Researcher: How does an antibody grip a surface where exposed aromatic rings sit among charged and polar groups? The target is a GNAT family acetyltransferase from Eubacteriales, and the binder is an Fv.

Target: MISIEEYKQNPCEALSIPYWKAIDIIIPDNVKIIHNKNFDETLLEKYSDKQYFRLIHRLNYVPDFSSNNFAYKILSKEKTNEVADMINASYSHTDVFVSADYIKGLTETNVYFPELWIGAFDNTKLVGSIICDLDTKIGEGIIEWLQVLPEYRGKGIASVLVCKALNILKLNADFATVSGECDNITNPESIYRKCGFIGNDIWHILTQH

Starting binder: VH: DVQLQESGPSLVKPSQTLSLTCSVTGDFIFFRLISWIRKFPGNRLEYMGFVSIYGYPYYNPSLKSRISITRDTSKNQYYLDLNSVTTEDTATYYCANDGLIYWGQGTLVTVSA VL: DIVLTQSPATLSVTPGNSVSLSCRASQSVESSLHWYQQKSHESPRLLIKYASTPLSGIPSRFSGSGSGTDFTLSINSVETEDFGMYFCQQSRSSNKTFGGGTKLEIK

Co-folded model of the target and the binder:
Amino acid sequence: MISIEEYKQNPCEALSIPYWKAIDIIIPDNVKIIHNKNFDETLLEKYSDKQYFRLIHRLNYVPDFSSNNFAYKILSKEKTNEVADMINASYSHTDVFVSADYIKGLTETNVYFPELWIGAFDNTKLVGSIICDLDTKIGEGIIEWLQVLPEYRGKGIASVLVCKALNILKLNADFATVSGECDNITNPESIYRKCGFIGNDIWHILTQH
Amino acid sequence: DVQLQESGPSLVKPSQTLSLTCSVTGDFIFFRLISWIRKFPGNRLEYMGFVSIYGYPYYNPSLKSRISITRDTSKNQYYLDLNSVTTEDTATYYCANDGLIYWGQGTLVTVSA
Amino acid sequence: DIVLTQSPATLSVTPGNSVSLSCRASQSVESSLHWYQQKSHESPRLLIKYASTPLSGIPSRFSGSGSGTDFTLSINSVETEDFGMYFCQQSRSSNKTFGGGTKLEIK
């Protein structure tokens, strides 16, 4: 396992996932995880390939997006059913499912930071949310979940959520990272880049046929 | 594709500990938590509990004094321990992923002297 | 515990006919009610999530309805492959519970 100092020099090239998640993982024999700089397309003969971007935010500057007509509030840990419902409604056309029990489990990790759980509301209706981790040992903020209900997309909600989280992280962390599947049809990468995330790191998760 | 496989002894004596392993293969990024469920003779299903990939557990209150669900993420394995078993614990035991979408094939455990 | 009561316990049907299976909860589970099929020697198969949403690949003859305490699984034009046990399951609480099941058998 690389050192924290080695990781912090170039986090998104160093590991495919945040350091605190990587500490005890052994990759199964039928799986390879390879940075794009080491990728050889002949591997596609034996492997299926899922590609993930990793982006970094240095927290020097956070864009200021104008307010919209939505309210933004901290989501307490008693709201895990509502968060799970929001995520599942956002992916209702897919096989993606996230249980409230899993979301509650995120509040029990050593990287849980309540102020980084932010909801966007249309009156009393939760219409978007962001969930971030804070690893105080590393000084790393991590975006875990960002979603907006389909009928509320294109209204700037996601950008405001990200930037509100970044402003909190600016006071509490040295940098932030985010990952996502490259072929995600909601195109969350463009939102992260609009908010100041940068980088060109791509990771291949290869599963043997 | 996601596959789950239960393993362990098929016969356990009363008062002993029933210990089972769930091995998970395939696209491991979809495993947020693993649940254990058992099916008694007579087709009754009972949810036993879960453990998340971060080690957060939940146990059915009826089993809480006897049950432990743990994981070893380095091996993609999840464990069920049920202490002080009786013949009433005879059942087919299943593991399943978050949302109970993918289930293992099940393993029959008989508790008999 | 949230008790799920399924009725009838056994339902005999000639292939081609349609049936409805009932699940009633002892308290509201809102829409957190799911339907499973289990054939002999097989693991449970999730058919319908959140009362009315079929999983990908589930035949269109299966549909679910209801909310709160009263739920129905409907099978239009039953096929011979549909015979087996059907269970409802609630996920409103972490202490998930299952119904006692309905056996669908050939008449």
């Amino acid at each position: 396992m690389i050192s924290i100092e080695e990781y912090k020099q170039n986090p998104c090239e160093a590991l495919s996932i945040p350091y605190w998640k990587a500490i005890d993982i052994i990759i199964p024999d039928n799986v390879k995880i390879i940075h794009n700089k080491n990728f050889d397309e002949t591997l596609l003969e034996k492997y299926s390939d899922k590609q993930y971007f990793r982006l970094i935010h240095r927290l020097n500057y956070v864009p200021d997006f104008s307010s919209n007509n939505f309210a933004y509030k901290i989501l307490s840990k008693e709201k895990t059913n509502e968060v799970a419902d929001m995520i599942n409604a956002s992916y209702s056309h897919t096989d993606v499912f996230v249980s409230a029990d899993y979301i509650k489990g995120l509040t029990e990790t050593n990287v849980y930071f309540p102020e980084l759980w932010i909801g966007a509301f249309d009156n009393t209706k939760l219409v978007g949310s962001i969930i971030c981790d804070l690893d105080t040992k590393i000084g790393e903020g991590i975006i875990e979940w960002l979603q907006v209900l389909p009928e509320y997309r294109g209204k700037g909600i996601a950008s405001v959520l990200v930037c509100k989280a970044l402003n909190i992280l600016k006071l509490n962390a040295d940098f932030a990272t985010v990952s996502g599947e490259c072929d995600n049809i909601t195109n969350p990468e463009s939102i992260y880049r609009k908010c100041g995330f940068i980088g060109n790191d791509i990771w291949h998760i290869l599963t043997q046929h | 594709d996601v596959q789950l496989q239960e393993s362990g002894p098929s016969l356990v004596k009363p008062s002993q500990t029933l210990s089972l392993t769930c091995s998970v293969t395939g696209d491991f990024i979809f495993f947020r938590l693993i649940s254990w469920i058992r099916k008694f003779p007579g087709n009754r299903l009972e949810y036993m509990g879960f453990v998340s990939i971060y080690g957060y557990p939940y146990y059915n209150p009826s089993l809480k004094s006897r049950i432990s669900i743990t994981r070893d993420t380095s091996k993609n394995q999840y464990y069920l321990d049920l202490n002080s078993v009786t013949t009433e614990d005879t059942a087919t035991y299943y593991c399943a992923n978050d949302g109970l979408i993918y289930w293992g094939q099940g393993t029959l455990v008989t508790v008999s002297a | 515990d949230i008790v799920l009561t399924q009725s009838p316990a056994t339902l005999s049907v000639t292939p081609g006919n349609s049936v409805s299976l009932s699940c009633r909860a002892s308290q509201s589970v809102e829409s957190s009610l799911h339907w499973y099929q289990q054939k002999s020697h097989e693991s449970p198969r999730l058919l319908i999530k959140y009362a009315s949403t079929p999983l990908s690949g589930i035949p269109s003859r299966f549909s679910g309805s209801g909310s709160g305490t009263d739920f129905t699984l409907s099978i239009n034009s039953v096929e011979t492959e549909d015979f087996g046990m059907y269970f409802c399951q609630q996920s409103r609480s972490s202490n998930k519970t299952f119904g006692g099941g309905t056996k669908l058998e050939i008449k």

Modeller: It has to cover the rings while giving buried polar groups a partner. All structures and outcomes here are computed, not measured. HC and LC mark the binder's heavy and light chains, each numbered sequentially; residues without a chain label are the target's.

Researcher: True or false: HC Ile101 to Val strengthens binding.

Modeller: True, predicted binding improves. The smaller CDR-H3 side chain keeps its contact with Phe97 and adds Asp95, to which HC Tyr102 now hydrogen-bonds. Trimming it may let the loop settle closer. This becomes the parent sequence.

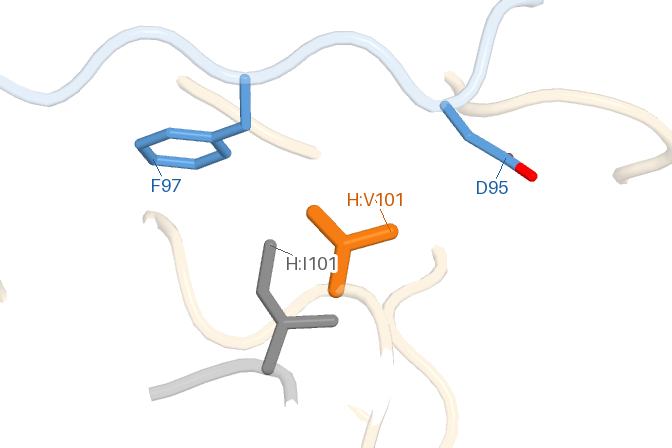
HC Ile101 to Val near Asp95 and Phe97, with the old side chain gray, the new one orange and target residues blue. Each close-up shows one of several predicted models, with close polar atoms joined by dashes; the discussion ignores those that don't recur across predictions.

Researcher: Would HC Phe50 to Tyr, HC Gly99 to Phe and HC Tyr102 to Trp make a stronger or weaker candidate?

Modeller: Much weaker, the prediction says. HC Tyr50 gains a hydrogen bond to Asp101, and HC Phe99 meets Phe97 and Ser99, but HC Trp102 and HC Val101 lose Asp95. Added bulk may displace CDR-H3.

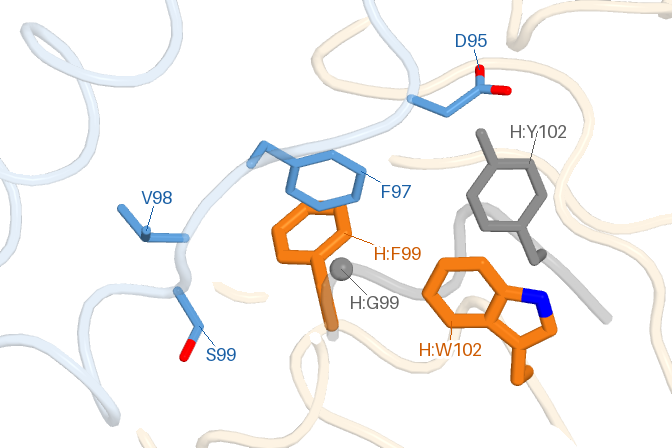
HC Gly99 to Phe and HC Tyr102 to Trp, with Asp95, Phe97 and Ser99.

Researcher: Should HC Phe28 to Leu, LC Ser31 to Asp and LC Ser56 to Phe count as a gain of binding?

Modeller: No, they are predicted to lose binding. HC Phe28 covers Ile25, Pro28, Val31 and Ile33, whereas leucine reaches only Pro28. LC Asp31 replaces a hydrogen bond to Asp85 with like charges side by side. LC Phe56 adds His93 but loses the bond to Asp95. Any of these could contribute.

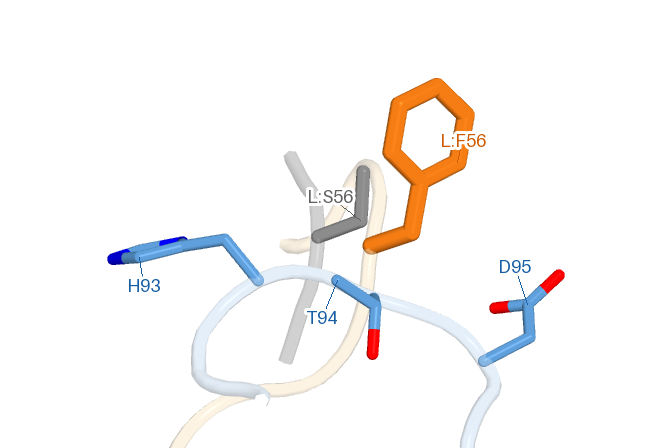
LC Ser56 to Phe, with His93, Thr94 and Asp95.

Researcher: True or false: HC Tyr56 to Thr, HC Asp98 to His and LC Thr53 to Val strengthen binding.

Modeller: False; predicted binding is far weaker, with no reliable placement on the target. In the parent sequence, HC Asp98 hydrogen-bonds to Ser99's backbone and side chain, HC Tyr56 grazes Glu108, and LC Thr53 rests on Ser92. I suspect the lost aspartate, though this step doesn't isolate it.

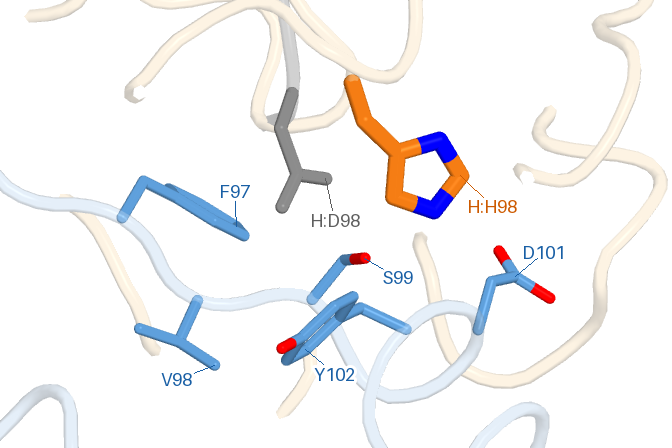
HC Asp98 to His laid onto the parent sequence's pose, near Phe97, Ser99 and Asp101.

Researcher: Stronger or weaker with HC Tyr56 to Trp, LC Leu55 to Arg and LC Ser94 to His?

Modeller: Weaker, as modelled. HC Trp56 spreads along the helix from Tyr102 to Thr109, and LC His94 keeps the bond to Asp101. But LC Arg55 finds no steady partner, and LC Leu46 leaves Phe97. Covering more helix apparently doesn't offset the losses.

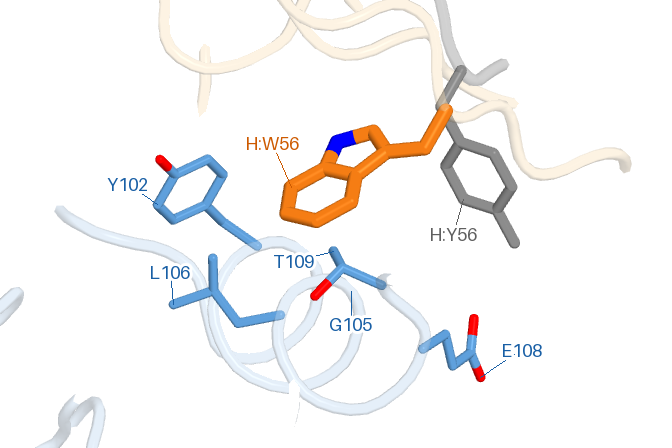
HC Tyr56 to Trp, with Tyr102, Gly105, Leu106 and Thr109.

Researcher: Is HC Ile29 to Leu a gain-of-binding variant?

Modeller: No, predicted binding is about neutral. Isoleucine only brushes Tyr52, while leucine lies against Tyr52 and Ile205. This CDR-H1 spot seems to accept either shape, and the parent sequence stays.

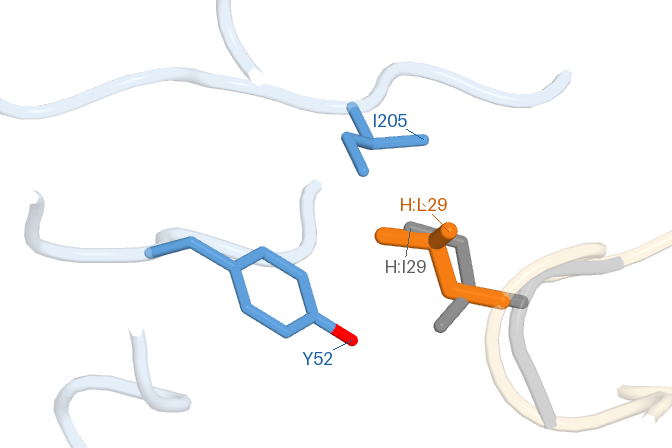
HC Ile29 to Leu, with Tyr52 and Ile205.

Researcher: True or false: HC Leu33 to Trp strengthens binding.

Modeller: False; computed binding falls sharply, and no dependable complex emerges. The leucine sits in light contact with Ser99, Asp101 and Tyr102. This lone substitution suggests there is no room for an indole ring.

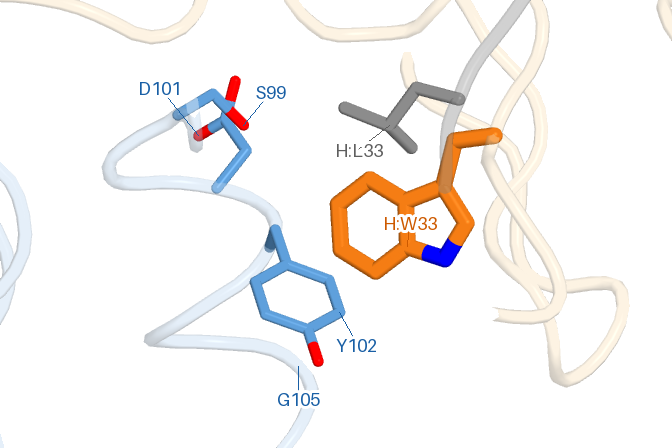
HC Leu33 to Trp, near Ser99, Asp101 and Tyr102.

Researcher: Would LC Ser32 to Gly, LC Tyr50 to Arg and LC Leu55 to Ser be stronger or weaker?

Modeller: Weaker, by prediction. LC Arg50 forms a salt bridge with Asp85 and still meets Phe97, but gives up the tyrosine's contacts with Ala84 and Asn88. The two shortened residues lose their faint contacts, and LC Leu46 leaves Phe97. An exposed salt bridge may be poor compensation for close packing.

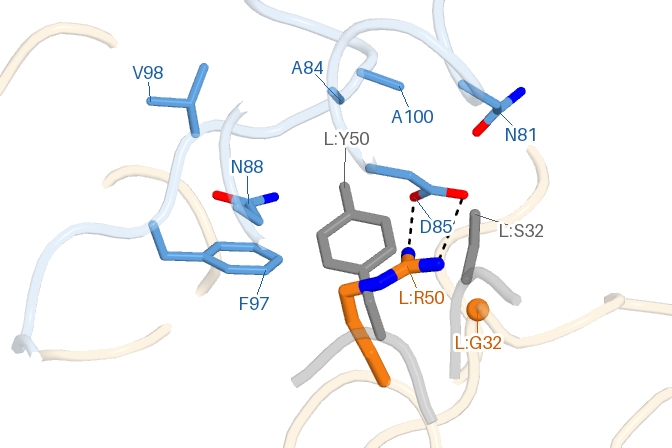
LC Tyr50 to Arg and LC Ser32 to Gly, with Asn81, Asp85, Asn88 and Phe97.

Researcher: Do HC Asp27 to Lys, HC Tyr56 to Phe and LC Ser94 to His give a gain of binding?

Modeller: No, a large predicted loss. Reversing the charge at HC Asp27 removes its salt bridge with Lys50, a plausible cause. HC Phe56 touches Thr109 and LC His94 adds Lys104, but HC Val101 and HC Tyr102 both let go of Asp95.

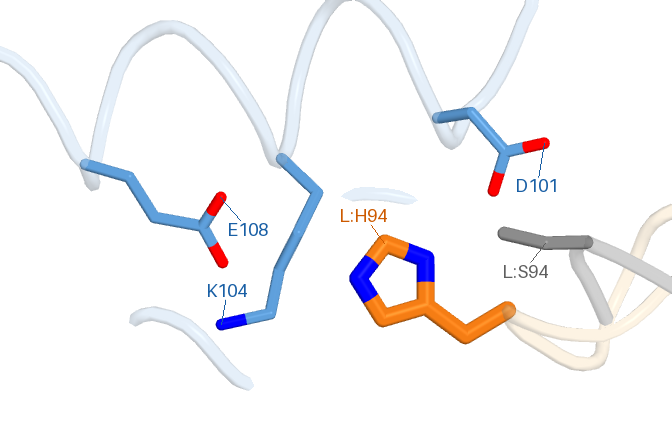
LC Ser94 to His, with Asp101, Lys104 and Glu108.

Researcher: True or false: HC Ile29 to Trp, HC Phe30 to His and HC Asp98 to Leu strengthen binding.

Modeller: False; predicted binding is much weaker, and the binder's position becomes uncertain. The original CDR-H1 residues only skim Tyr52 and Lys50. A leucine side chain cannot make HC Asp98's hydrogen bonds to Ser99, although crowding by the tryptophan could also matter.

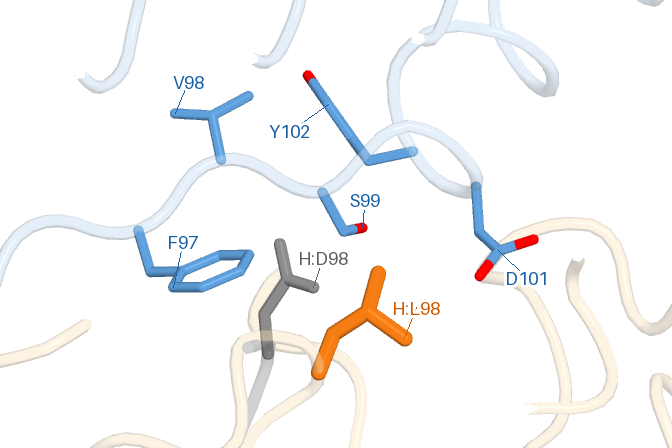
HC Asp98 to Leu laid onto the parent sequence's pose, near Phe97, Ser99 and Asp101.

Researcher: Stronger or weaker with HC Gly26 to Arg, HC Tyr54 to Asn and LC Arg92 to Gly?

Modeller: Weaker, the model suggests. HC Arg26 makes firmer contact with Thr207, while HC Asn54 trades a faint touch on Lys21 for equally faint ones around Glu108. LC Gly92 loses the backbone hydrogen bond and most of the contact with Asn81, perhaps because glycine loosens CDR-L3.

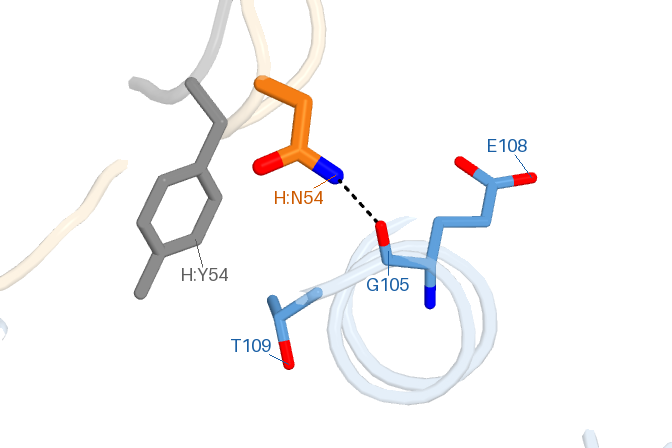
HC Tyr54 to Asn, with the old binder laid onto the new pose, near Gly105, Glu108 and Thr109.

Researcher: Should LC Arg92 to Tyr be considered a gain-of-binding variant?

Modeller: No, modelled binding is essentially unchanged. Tyrosine preserves both the backbone bond and the contact with Asn81, so the positive charge looks dispensable in this setting. The parent sequence stays.

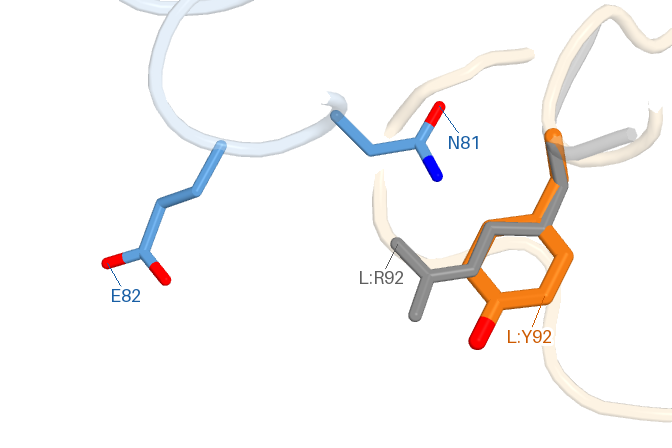
LC Arg92 to Tyr, with Asn81 and Glu82.

Researcher: True or false: HC Phe30 to Arg, HC Tyr54 to Gly and LC Thr53 to Gln strengthen binding.

Modeller: True, binding is predicted to improve. The new residues explain little: HC Arg30 grazes Tyr102, HC Gly54 skims the helix, and LC Gln53 keeps Ser92. Nearby, however, HC Ser52 gains a hydrogen bond to Glu108, and HC Ile53 meets Tyr102 and Gly105, so CDR-H2 may be reseating. All three substitutions enter the parent sequence.

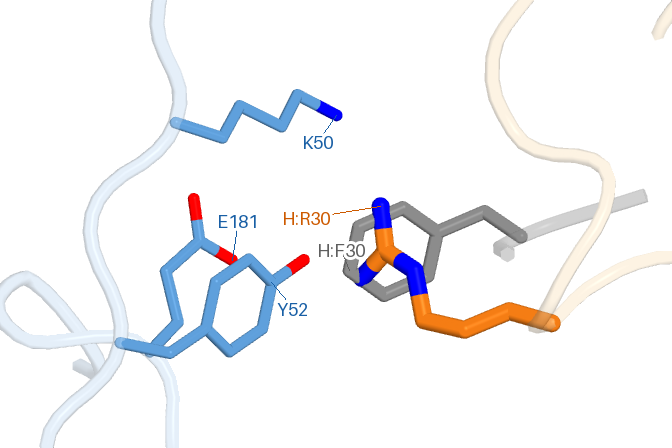
HC Phe30 to Arg, with Lys50, Tyr52 and Glu181.

Researcher: Stronger or weaker with HC Phe31 to Ala, HC Gly54 to Tyr and HC Tyr58 to Gly?

Modeller: Stronger, the prediction indicates. The restored HC Tyr54 now nestles among Ile23, Ile25, Tyr102 and Leu106 and hydrogen-bonds to Tyr102. HC Arg32 bonds to Phe97's backbone, though HC Ser52 loses Glu108. The other two positions have no steady target contact before or after, but shrinking them may help the ring fit. All three carry forward.

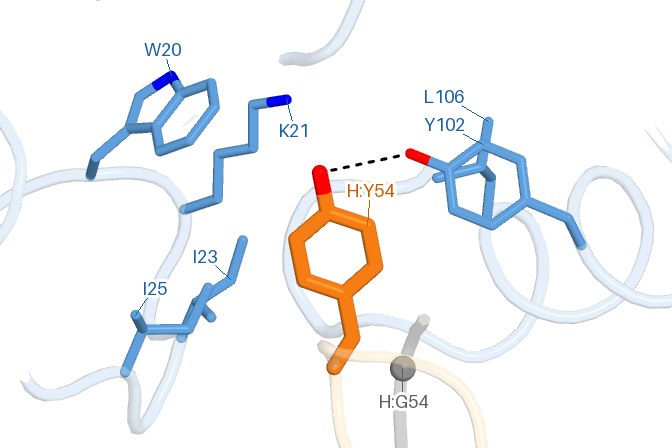
HC Gly54 to Tyr, with the old binder laid onto the new pose, among Ile23, Ile25, Tyr102 and Leu106.

Researcher: Do HC Arg32 to Met, HC Asp98 to His and LC Arg92 to Leu gain binding?

Modeller: No, predicted binding drops steeply, leaving no trustworthy arrangement. The replaced residues supply hydrogen bonds to Phe97's backbone and Ser99, plus a salt bridge that LC Arg92 now makes with Asp85. Their shares of the loss can't be separated.

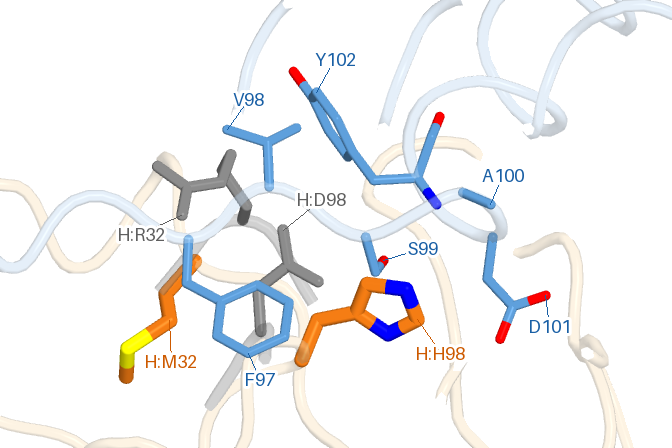
HC Asp98 to His and HC Arg32 to Met laid onto the parent sequence's pose, near Phe97, Ser99 and Tyr102.

Researcher: Which design comes out best?

Modeller: The one with HC Phe30 to Arg, HC Phe31 to Ala, HC Tyr58 to Gly, HC Ile101 to Val and LC Thr53 to Gln. It is predicted to bind far better than the start, with a confidently modelled interface.

Final binder: VH: DVQLQESGPSLVKPSQTLSLTCSVTGDFIRARLISWIRKFPGNRLEYMGFVSIYGYPGYNPSLKSRISITRDTSKNQYYLDLNSVTTEDTATYYCANDGLVYWGQGTLVTVSA VL: DIVLTQSPATLSVTPGNSVSLSCRASQSVESSLHWYQQKSHESPRLLIKYASQPLSGIPSRFSGSGSGTDFTLSINSVETEDFGMYFCQQSRSSNKTFGGGTKLEIK

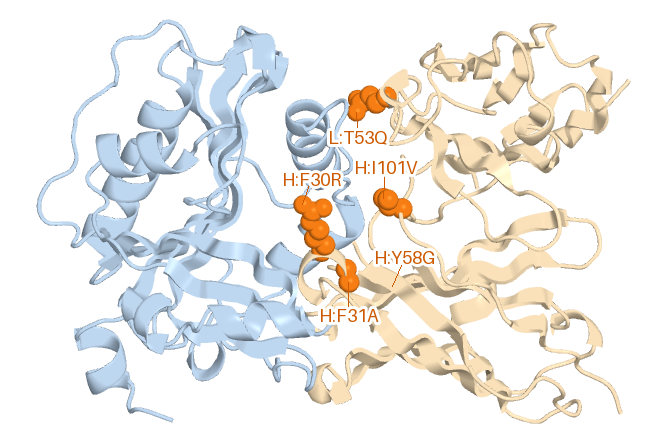
The final complex, with the target pale blue, the binder pale orange and side chains differing from the start as orange spheres.

Researcher: What does this target want from a binder?

Modeller: The predictions favor surrounding Phe97 with compact aliphatic groups and a ring: HC Val101, LC Leu46 and LC Tyr50. They favor polar partners alongside, with HC Arg32 at Phe97's backbone, HC Asp98 at Ser99 and LC Lys96 at Asp101. HC Phe28 covers Pro28 and Val31, while HC Tyr54 suits the hydrophobic patch around Tyr102, apparently depending on its neighbours.

They disfavor tryptophan at HC position 33. Less certainly, since these substitutions come in groups, they disfavor replacing HC Asp98, reversing HC Asp27's charge, enlarging CDR-H3 or adding an acid beside Asp85.